Client: My target is a thioesterase superfamily protein from a Euryarchaeota archaeon: MRLDHDLVSSVLKTDGFLRSFKLLGSTIKHDSVQIVIELTDNLLRVGSIMNGGAIATIIDFAGGLAVMNDESVLNEVTTNLSIQYISPVSKGPVTVDAKVLKRGKTISFVQIDIHDADHVLCATALGTWFIFR

My starting binder is an antibody Fv: VH: DVQLQESGPSLVKPSQTLSLTCSVTGDSRPVHILSWIRKFPGNRLEYMGYVSKSGYTYYNPSLKSRISITRDTSKNQYYLDLNSVTTEDTATYYCANDDLDYWGQGTLVTVSA VL: DIVLTQSPATLSVTPGNSVSLSCRASQSISDVLHWYQQKSHESPRLLIKAATQRMSGIPSRFSGSGSGTDFTLSINSVETEDFGMYFCQQDLKLPYTFGGGTKLEIK

Structure prediction before any mutation:
Amino acid sequence: MRLDHDLVSSVLKTDGFLRSFKLLGSTIKHDSVQIVIELTDNLLRVGSIMNGGAIATIIDFAGGLAVMNDESVLNEVTTNLSIQYISPVSKGPVTVDAKVLKRGKTISFVQIDIHDADHVLCATALGTWFIFR
Amino acid sequence: DVQLQESGPSLVKPSQTLSLTCSVTGDSRPVHILSWIRKFPGNRLEYMGYVSKSGYTYYNPSLKSRISITRDTSKNQYYLDLNSVTTEDTATYYCANDDLDYWGQGTLVTVSA
Amino acid sequence: DIVLTQSPATLSVTPGNSVSLSCRASQSISDVLHWYQQKSHESPRLLIKAATQRMSGIPSRFSGSGSGTDFTLSINSVETEDFGMYFCQQDLKLPYTFGGGTKLEIK
């Protein structure tokens, strides 16, 4: 599948779970996807920081996008995510950077980083996706 | 509830810049994306673009070289500038929130010599 | 741009009767279609979100259906306050677009 900004936006809007994320922009390269979202109130937990589950959700989405940006990939499913929550996300916009580390035949490996409005690294993740071709 | 109010001149001459303000009041629902929409005579609606609270913009390609949407977060105000207007820009102009579920009352702008 | 075609352009109805308004998209937009009512000298009012989700405060006589390219707004037992313009709108893909509208008027 070849990704572009319109496709990223449409996947978010057609998914019943993801449609509340407000996409501000995206940059798509061969082995990386950056998305920028607004830190809207529905993503916050008590204490006005981004909900850890929302962080995990956008990490999983961005990693899947990076894997799907390959014309030989029909579909993918997440097999593992390991997330380090380093600093609270209290200021938007939120930048999500997914970098493909390796495109295997059946497994792809992705690193995903979250930065806040001040460009502070707030979360980092390593994940694996099973590839359907 | 959120309250949106458009303001600005009702008459603009051709070749000038149309400048409008959207004032946002109320506090039950913050505005994260502010959109501008216009309604032409004959009931055609056109989405013009948006600005986000964090400063990201989108402009309809049909207007891209003429349109600017900005904000002043300290005043909770949003601005539309449309350059080099013609009589074809005569319309009622609305601002609206994120999901276009709250609209201002609209302001009619006539472009005439 | 995604074109939304509304039909009919004008629909005349006697209060108490039921009507259906059509919106057709030029390409599939899933359920990302919304319905608005606009009465004279008023701003648009969102009635139905995501093809079927009636907004809070909207009477139950309004309902939406459809997905993909074909969408319908139904009004059971039209009341006199229902007369006015109805627009569909998609926000799946920028620029967001509106249908040309259906005028609901008294017969």
């Amino acid at each position: 599948m070849r990704l572009d900004h319109d496709l990223v936006s449409s996947v978010l809007k057609t998914d019943g779970f993801l449609r509340s994320f407000k996409l501000l922009g995206s940059t798509i390269k061969h082995d990386s996807v950056q998305i920028v979202i607004e830190l809207t109130d529905n993503l916050l937990r008590v204490g006005s920081i981004m909900n850890g589950g929302a962080i995990a959700t956008i990490i999983d989405f961005a990693g899947g996008l990076a894997v799907m940006n390959d014309e030989s990939v029909l579909n993918e499913v997440t097999t593992n995510l390991s997330i380090q929550y380093i600093s609270p996300v209290s200021k938007g916009p939120v930048t999500v950077d997914a970098k493909v580390l390796k495109r295997g035949k059946t497994i792809s490996f992705v690193q995903i980083d979250i930065h806040d409005a001040d460009h502070v690294l707030c979360a980092t993740a390593l994940g694996t996706w099973f590839i359907f071709r | 509830d959120v309250q949106l109010q458009e303001s600005g001149p009702s008459l603009v001459k051709p070749s000038q810049t149309l400048s409008l303000t959207c004032s946002v009041t109320g506090d039950s629902r913050p505005v994260h994306i502010l959109s501008w929409i216009r309604k032409f005579p004959g009931n055609r609606l056109e989405y013009m673009g948006y600005v986000s609270k964090s400063g990201y913009t989108y402009y309809n390609p049909s207007l891209k070289s003429r349109i600017s949407i900005t904000r002043d977060t300290s005043k909770n105000q949003y601005y539309l500038d449309l350059n080099s207007v013609t009589t074809e820009d005569t319309a009622t102009y609305y601002c609206a929130n994120d999901d276009l579920d709250y609209w201002g009352q609209g302001t009619l702008v006539t472009v005439s010599a | 741009d995604i074109v939304l075609t509304q039909s009919p352009a004008t629909l005349s109805v006697t209060p108490g009767n039921s009507v259906s308004l059509s919106c057709r998209a030029s390409q599939s937009i899933s359920d990302v279609l919304h319905w608005y009512q606009q009465k004279s000298h008023e701003s648009p009012r969102l009635l139905i979100k995501a093809a079927t989700q009636r907004m809070s405060g909207i009477p139950s006589r309004f309902s939406g259906s459809g997905s993909g390219t074909d969408f319908t707004l139904s009004i059971n037992s039209v009341e006199t306050e229902d007369f006015g313009m109805y627009f569909c709108q998609q926000d799946l893909k920028l620029p967001y677009t509106f249908g040309g509208g259906t005028k609901l008027e008294i017969k």

Where does it sit?

Consultant: The site spans the target's helical D6, S9, S10, K13, T14 and D41, strand residues L24 and V36, and loop residues R19, K22, L23, E38, L39, T40, G92 and P93. Numbering is sequential along each chain, not by an antibody scheme. Every structure and binding verdict here is computed rather than measured. Each mutant is compared with the parent, the best design so far.

Client: VH S52, in CDR-H2, grazes the target's L24 and E38. What is S to Y at position 52 likely to do to binding?

Consultant: Likely diminish it greatly. No reliable pose emerges, perhaps because the ring needs more room than is available.

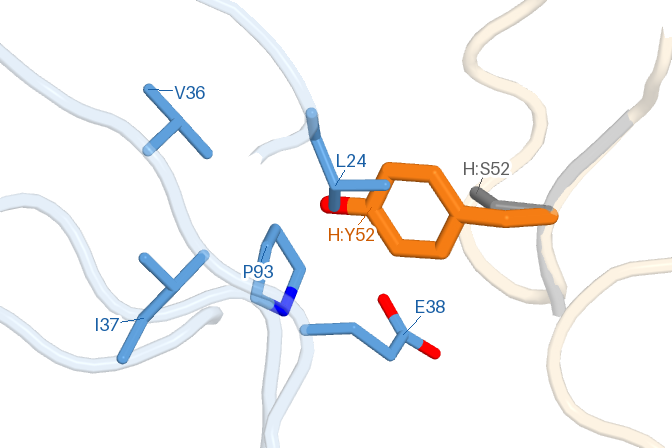
VH S to Y at position 52, overlaid on the parent's pose near target L24 and E38, with the old side chain gray, the new one orange and target residues blue. In every panel, a dashed line is a polar contact in that particular model; the text counts only contacts that most of the models share.

Client: VH I33, in CDR-H1, rests against the target's K22. Is binding diminished with I to T at position 33?

Consultant: Yes, sharply, the prediction says, and the binder's placement becomes uncertain. Smaller, more polar threonine may cover the lysine's hydrocarbon stem poorly.

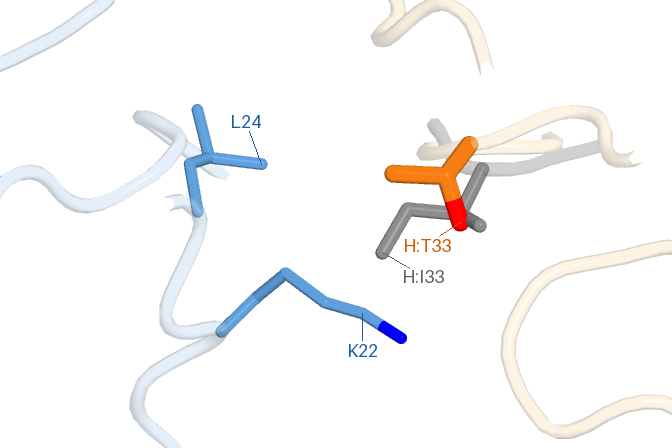
VH I to T at position 33, with target K22 and L24.

Client: VH Y50 brushes the target's L23 and L24. Is Y to Q at position 50 a help, a hindrance or neither?

Consultant: Neither, by prediction. Glutamine makes no lasting target contact, so the ring's light touch seems dispensable. The parent stays.

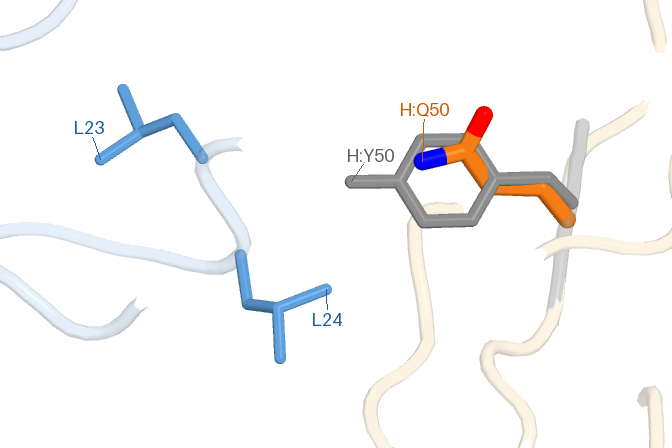
VH Y to Q at position 50, with target L23 and L24.

Client: VL D91, in CDR-L3, makes a salt bridge and a backbone hydrogen bond with the target's K13. After D to Q at position 91, does the binder attach better?

Consultant: No, about as before in the model, so D91 remains. Glutamine loses the salt bridge but keeps the backbone bond. This exposed-looking charge pair may add little, since pairing charges also costs them their surrounding water.

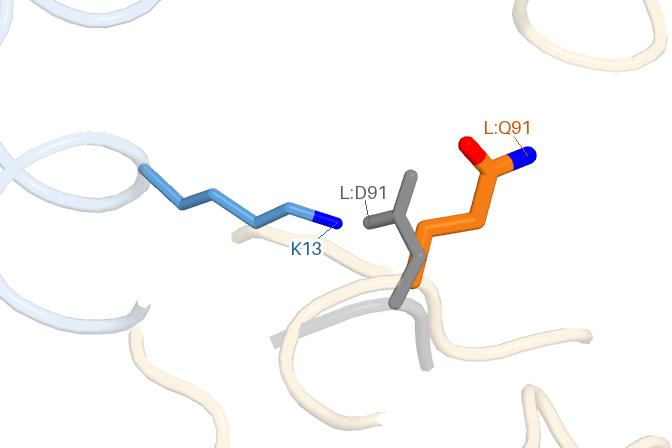
VL D to Q at position 91, with target K13.

Client: VL L92 lies against the target's S10. How does L to I at position 92 affect the thermodynamic favourability of binding?

Consultant: It is predicted to go up, and this mutant becomes the parent. Isoleucine also meets S10, so the contacts don't explain the gain. Its branching near the backbone might suit the loop or helix surface better.

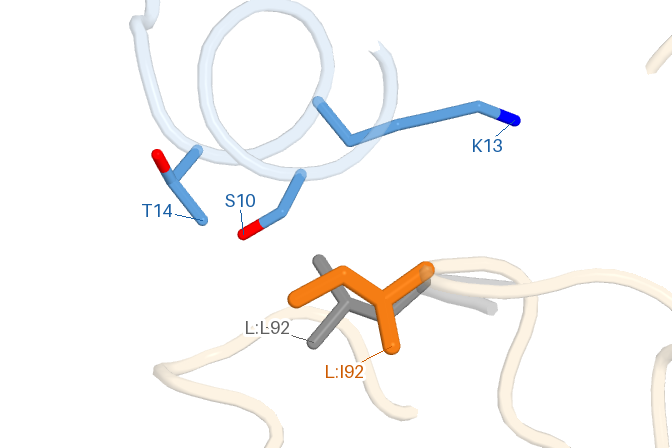
VL L to I at position 92, with target S10, K13 and T14.

Client: VH K53 just reaches the target's E38. What should K to R at position 53 do to binding?

Consultant: Likely nothing. Arginine keeps the positive charge and only skims E38 and L39. VH H32 gains a hydrogen bond to target D41, and VH I33 regains contact with K22, without a net benefit. Lysine stays.

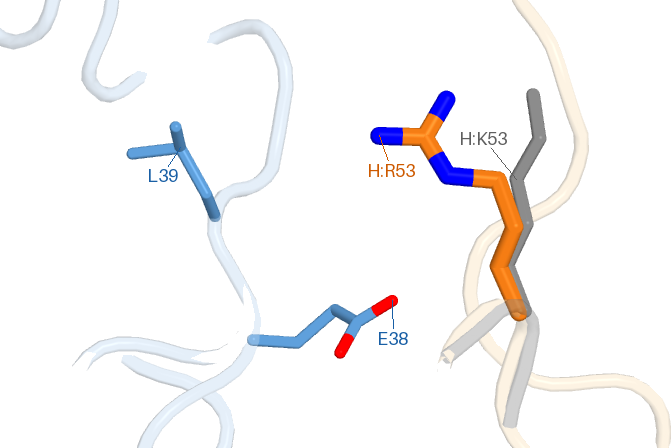
VH K to R at position 53, with target E38 and L39.

Client: VH S54 hydrogen-bonds to the target's E38 through side chain and backbone, and touches P93. Does S to R at position 54 diminish binding?

Consultant: Yes, predicted binding falls steeply, with no dependable pose. Arginine beside glutamate sounds attractive, but it probably cannot fit where serine makes its short-range bonds.

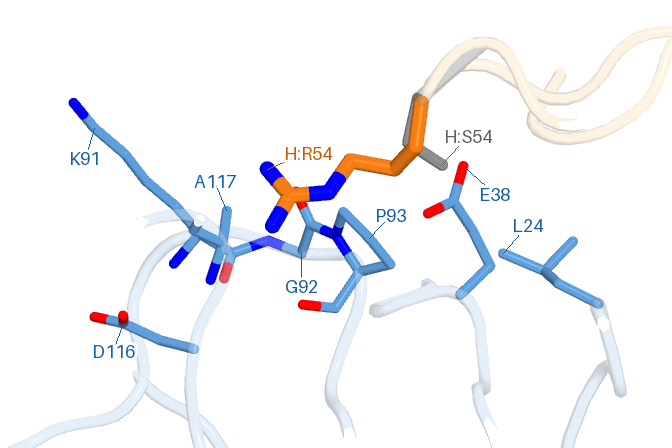
VH S to R at position 54, overlaid on the parent's pose near target E38, G92 and P93.

Client: VH H32 contacts the target's E38 and T40 and hydrogen-bonds to D41's backbone. What is your verdict on H to N at position 32?

Consultant: A predicted help, giving a new parent. Asparagine keeps only the T40 contact, and VL Y96 loses a hydrogen bond to target K13. However, VH S52 gains one to E38, and VH K53 one to L39's backbone. The smaller residue may let CDR-H2 settle more closely.

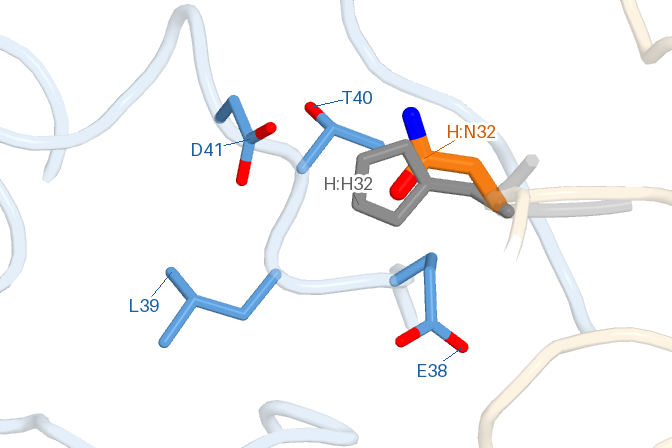
VH H to N at position 32, with target E38, L39, T40 and D41.

Client: In this parent, VH S54 still bonds to the target's E38 and touches P93. Does the binder attach better after S to Y at position 54?

Consultant: No, it is expected to attach much less well, and the model cannot place it with confidence. Tyrosine retains a hydroxyl, but on a long, bulky ring that probably cannot stand in for serine.

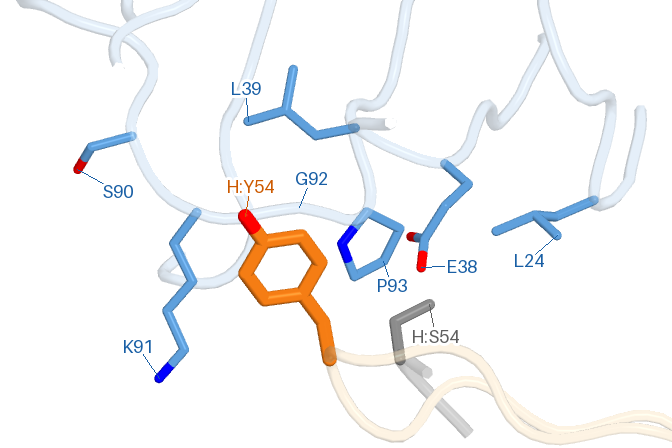
VH S to Y at position 54, with target E38, G92 and P93.

Client: With those same serine contacts and VH N32 now present, how does S to R at position 54 affect the favourability of binding?

Consultant: It drops a long way in the prediction, again without a trustworthy pose. Both large replacements fare badly, suggesting that this spot needs a small residue. Serine stays.

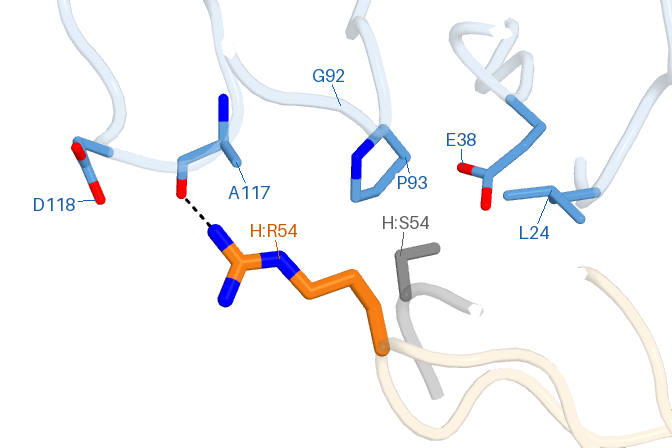
VH S to R at position 54, with target L24, E38 and P93.

Client: VH Y56 lies across the target's L24, V36 and P93. What is the likely effect of Y to F at position 56?

Consultant: Likely none, so the parent stands. Phenylalanine covers the same residues, suggesting that this nonpolar patch uses the ring and has little need for the hydroxyl.

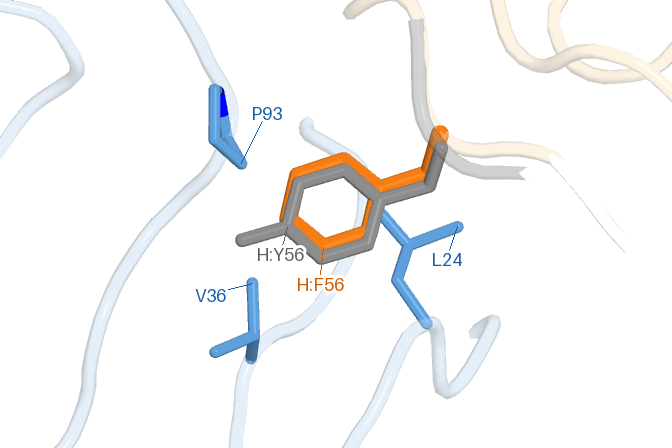
VH Y to F at position 56, with target L24, V36 and P93.

Client: VL Y96 now only grazes the target's K13. Is binding diminished by Y to L at position 96?

Consultant: No, it is undiminished in the model, though no better, so tyrosine remains. Leucine has no persistent target contact. With the hydrogen bond already gone, there is probably little to lose.

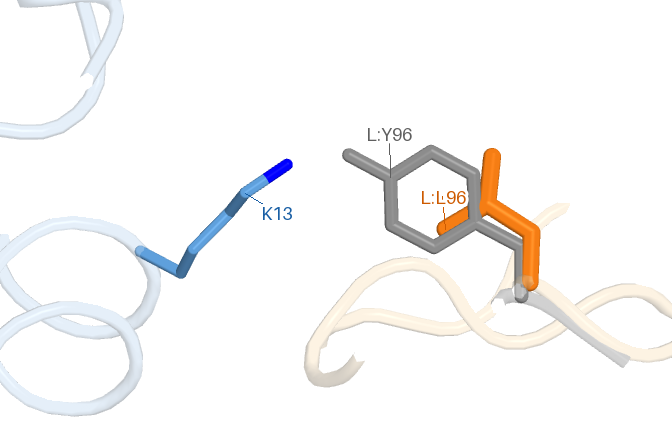
VL Y to L at position 96, with target K13.

Client: VL I92 nestles against the target's S10 and T14. Would I to S at position 92 help, hinder or do neither?

Consultant: It is predicted to be a major hindrance. Serine hydrogen-bonds to S10, but that apparently cannot replace the surface a larger nonpolar side chain buries, even against polar helix residues.

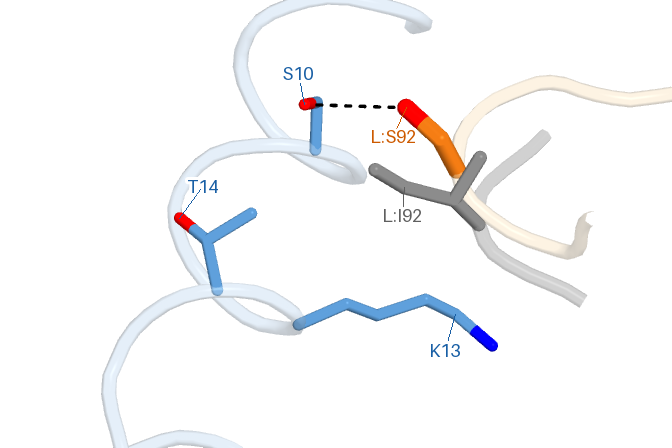
VL I to S at position 92, with target S10, K13 and T14.

Client: VL A50, in CDR-L2, has only a faint contact with the target's R19. Does the binder attach better after A to Y at position 50?

Consultant: Yes, it attaches better in the model, and this becomes the parent. Tyrosine lies against R19, and VL I92 gains a backbone hydrogen bond to target S9. Aromatic rings suit arginine's flat, charged end, which may explain the gain.

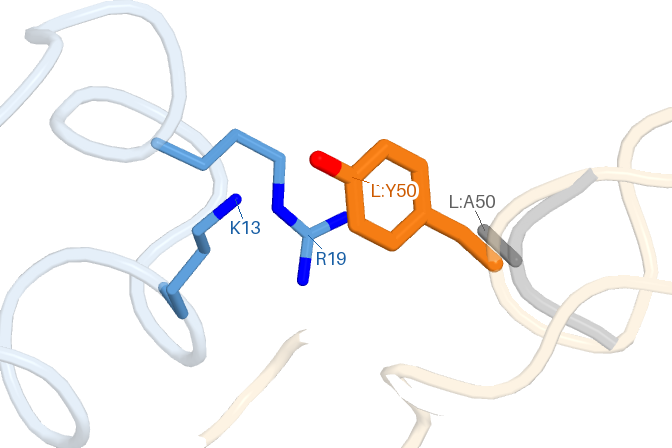
VL A to Y at position 50, with target K13 and R19.

Client: VL I92 has that bond to the target's S9, plus contact with S10. How does I to M at position 92 affect the favourability of binding?

Consultant: It is essentially unaffected in the prediction, so isoleucine stays. Methionine touches S10 and T14, while the S9 bond disappears and VL K93 loses contact with target D6. Its nonpolar bulk probably compensates.

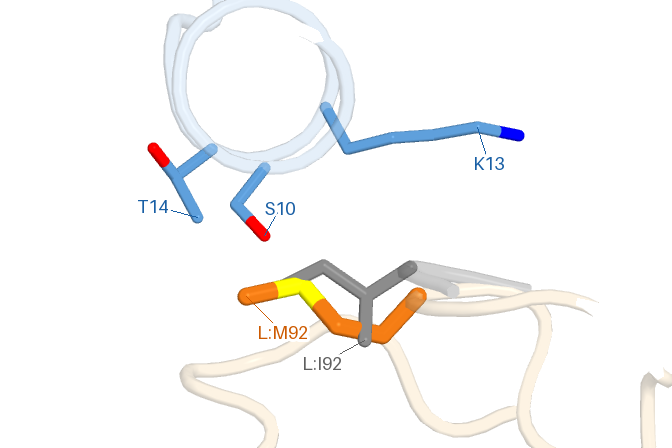
VL I to M at position 92, with target S10, K13 and T14.

Client: Which design comes out best overall?

Consultant: The one with three substitutions: H to N at VH position 32, L to I at VL position 92 and A to Y at VL position 50. It has a confidently modelled interface and far better predicted binding than the start. Its sequence is: VH: DVQLQESGPSLVKPSQTLSLTCSVTGDSRPVNILSWIRKFPGNRLEYMGYVSKSGYTYYNPSLKSRISITRDTSKNQYYLDLNSVTTEDTATYYCANDDLDYWGQGTLVTVSA VL: DIVLTQSPATLSVTPGNSVSLSCRASQSISDVLHWYQQKSHESPRLLIKYATQRMSGIPSRFSGSGSGTDFTLSINSVETEDFGMYFCQQDIKLPYTFGGGTKLEIK

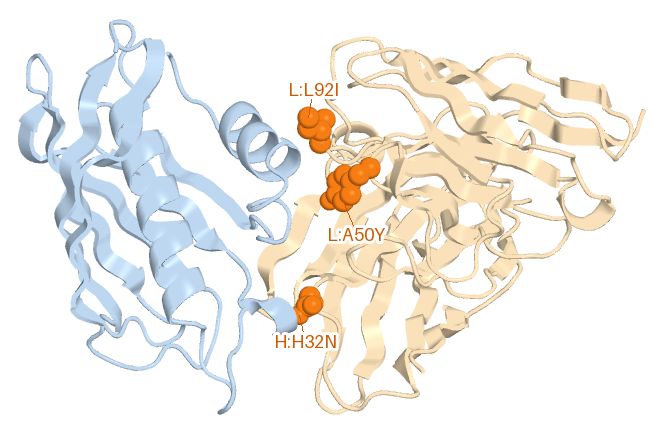
The final complex, with the target pale blue, the binder pale orange and the side chains that differ from the start as orange spheres.

Client: So what does this target want from a binder?

Consultant: The predictions favor serines at VH 52 and 54 bonding to target E38, compact asparagine at VH 32 against T40, and an aromatic ring at VH 56 over L24, V36 and P93. In VL, they favor tyrosine at 50 against R19 and nonpolar bulk at 92 against S10, with isoleucine ahead of leucine and methionine comparable to isoleucine.

Salt bridges join VH R29 and K53 to target D41, VH D99 to K22, VL D31 to R19, VL D91 to K13 and VL K93 to D6. Only D91's charge is removed in a mutant, with little predicted effect, so the others' worth is uncertain. VH 50 and VL 96 appear tolerant.

The predictions argue against bulky residues at VH 52 or 54, and against trading isoleucine for a small polar residue at VH 33 or VL 92.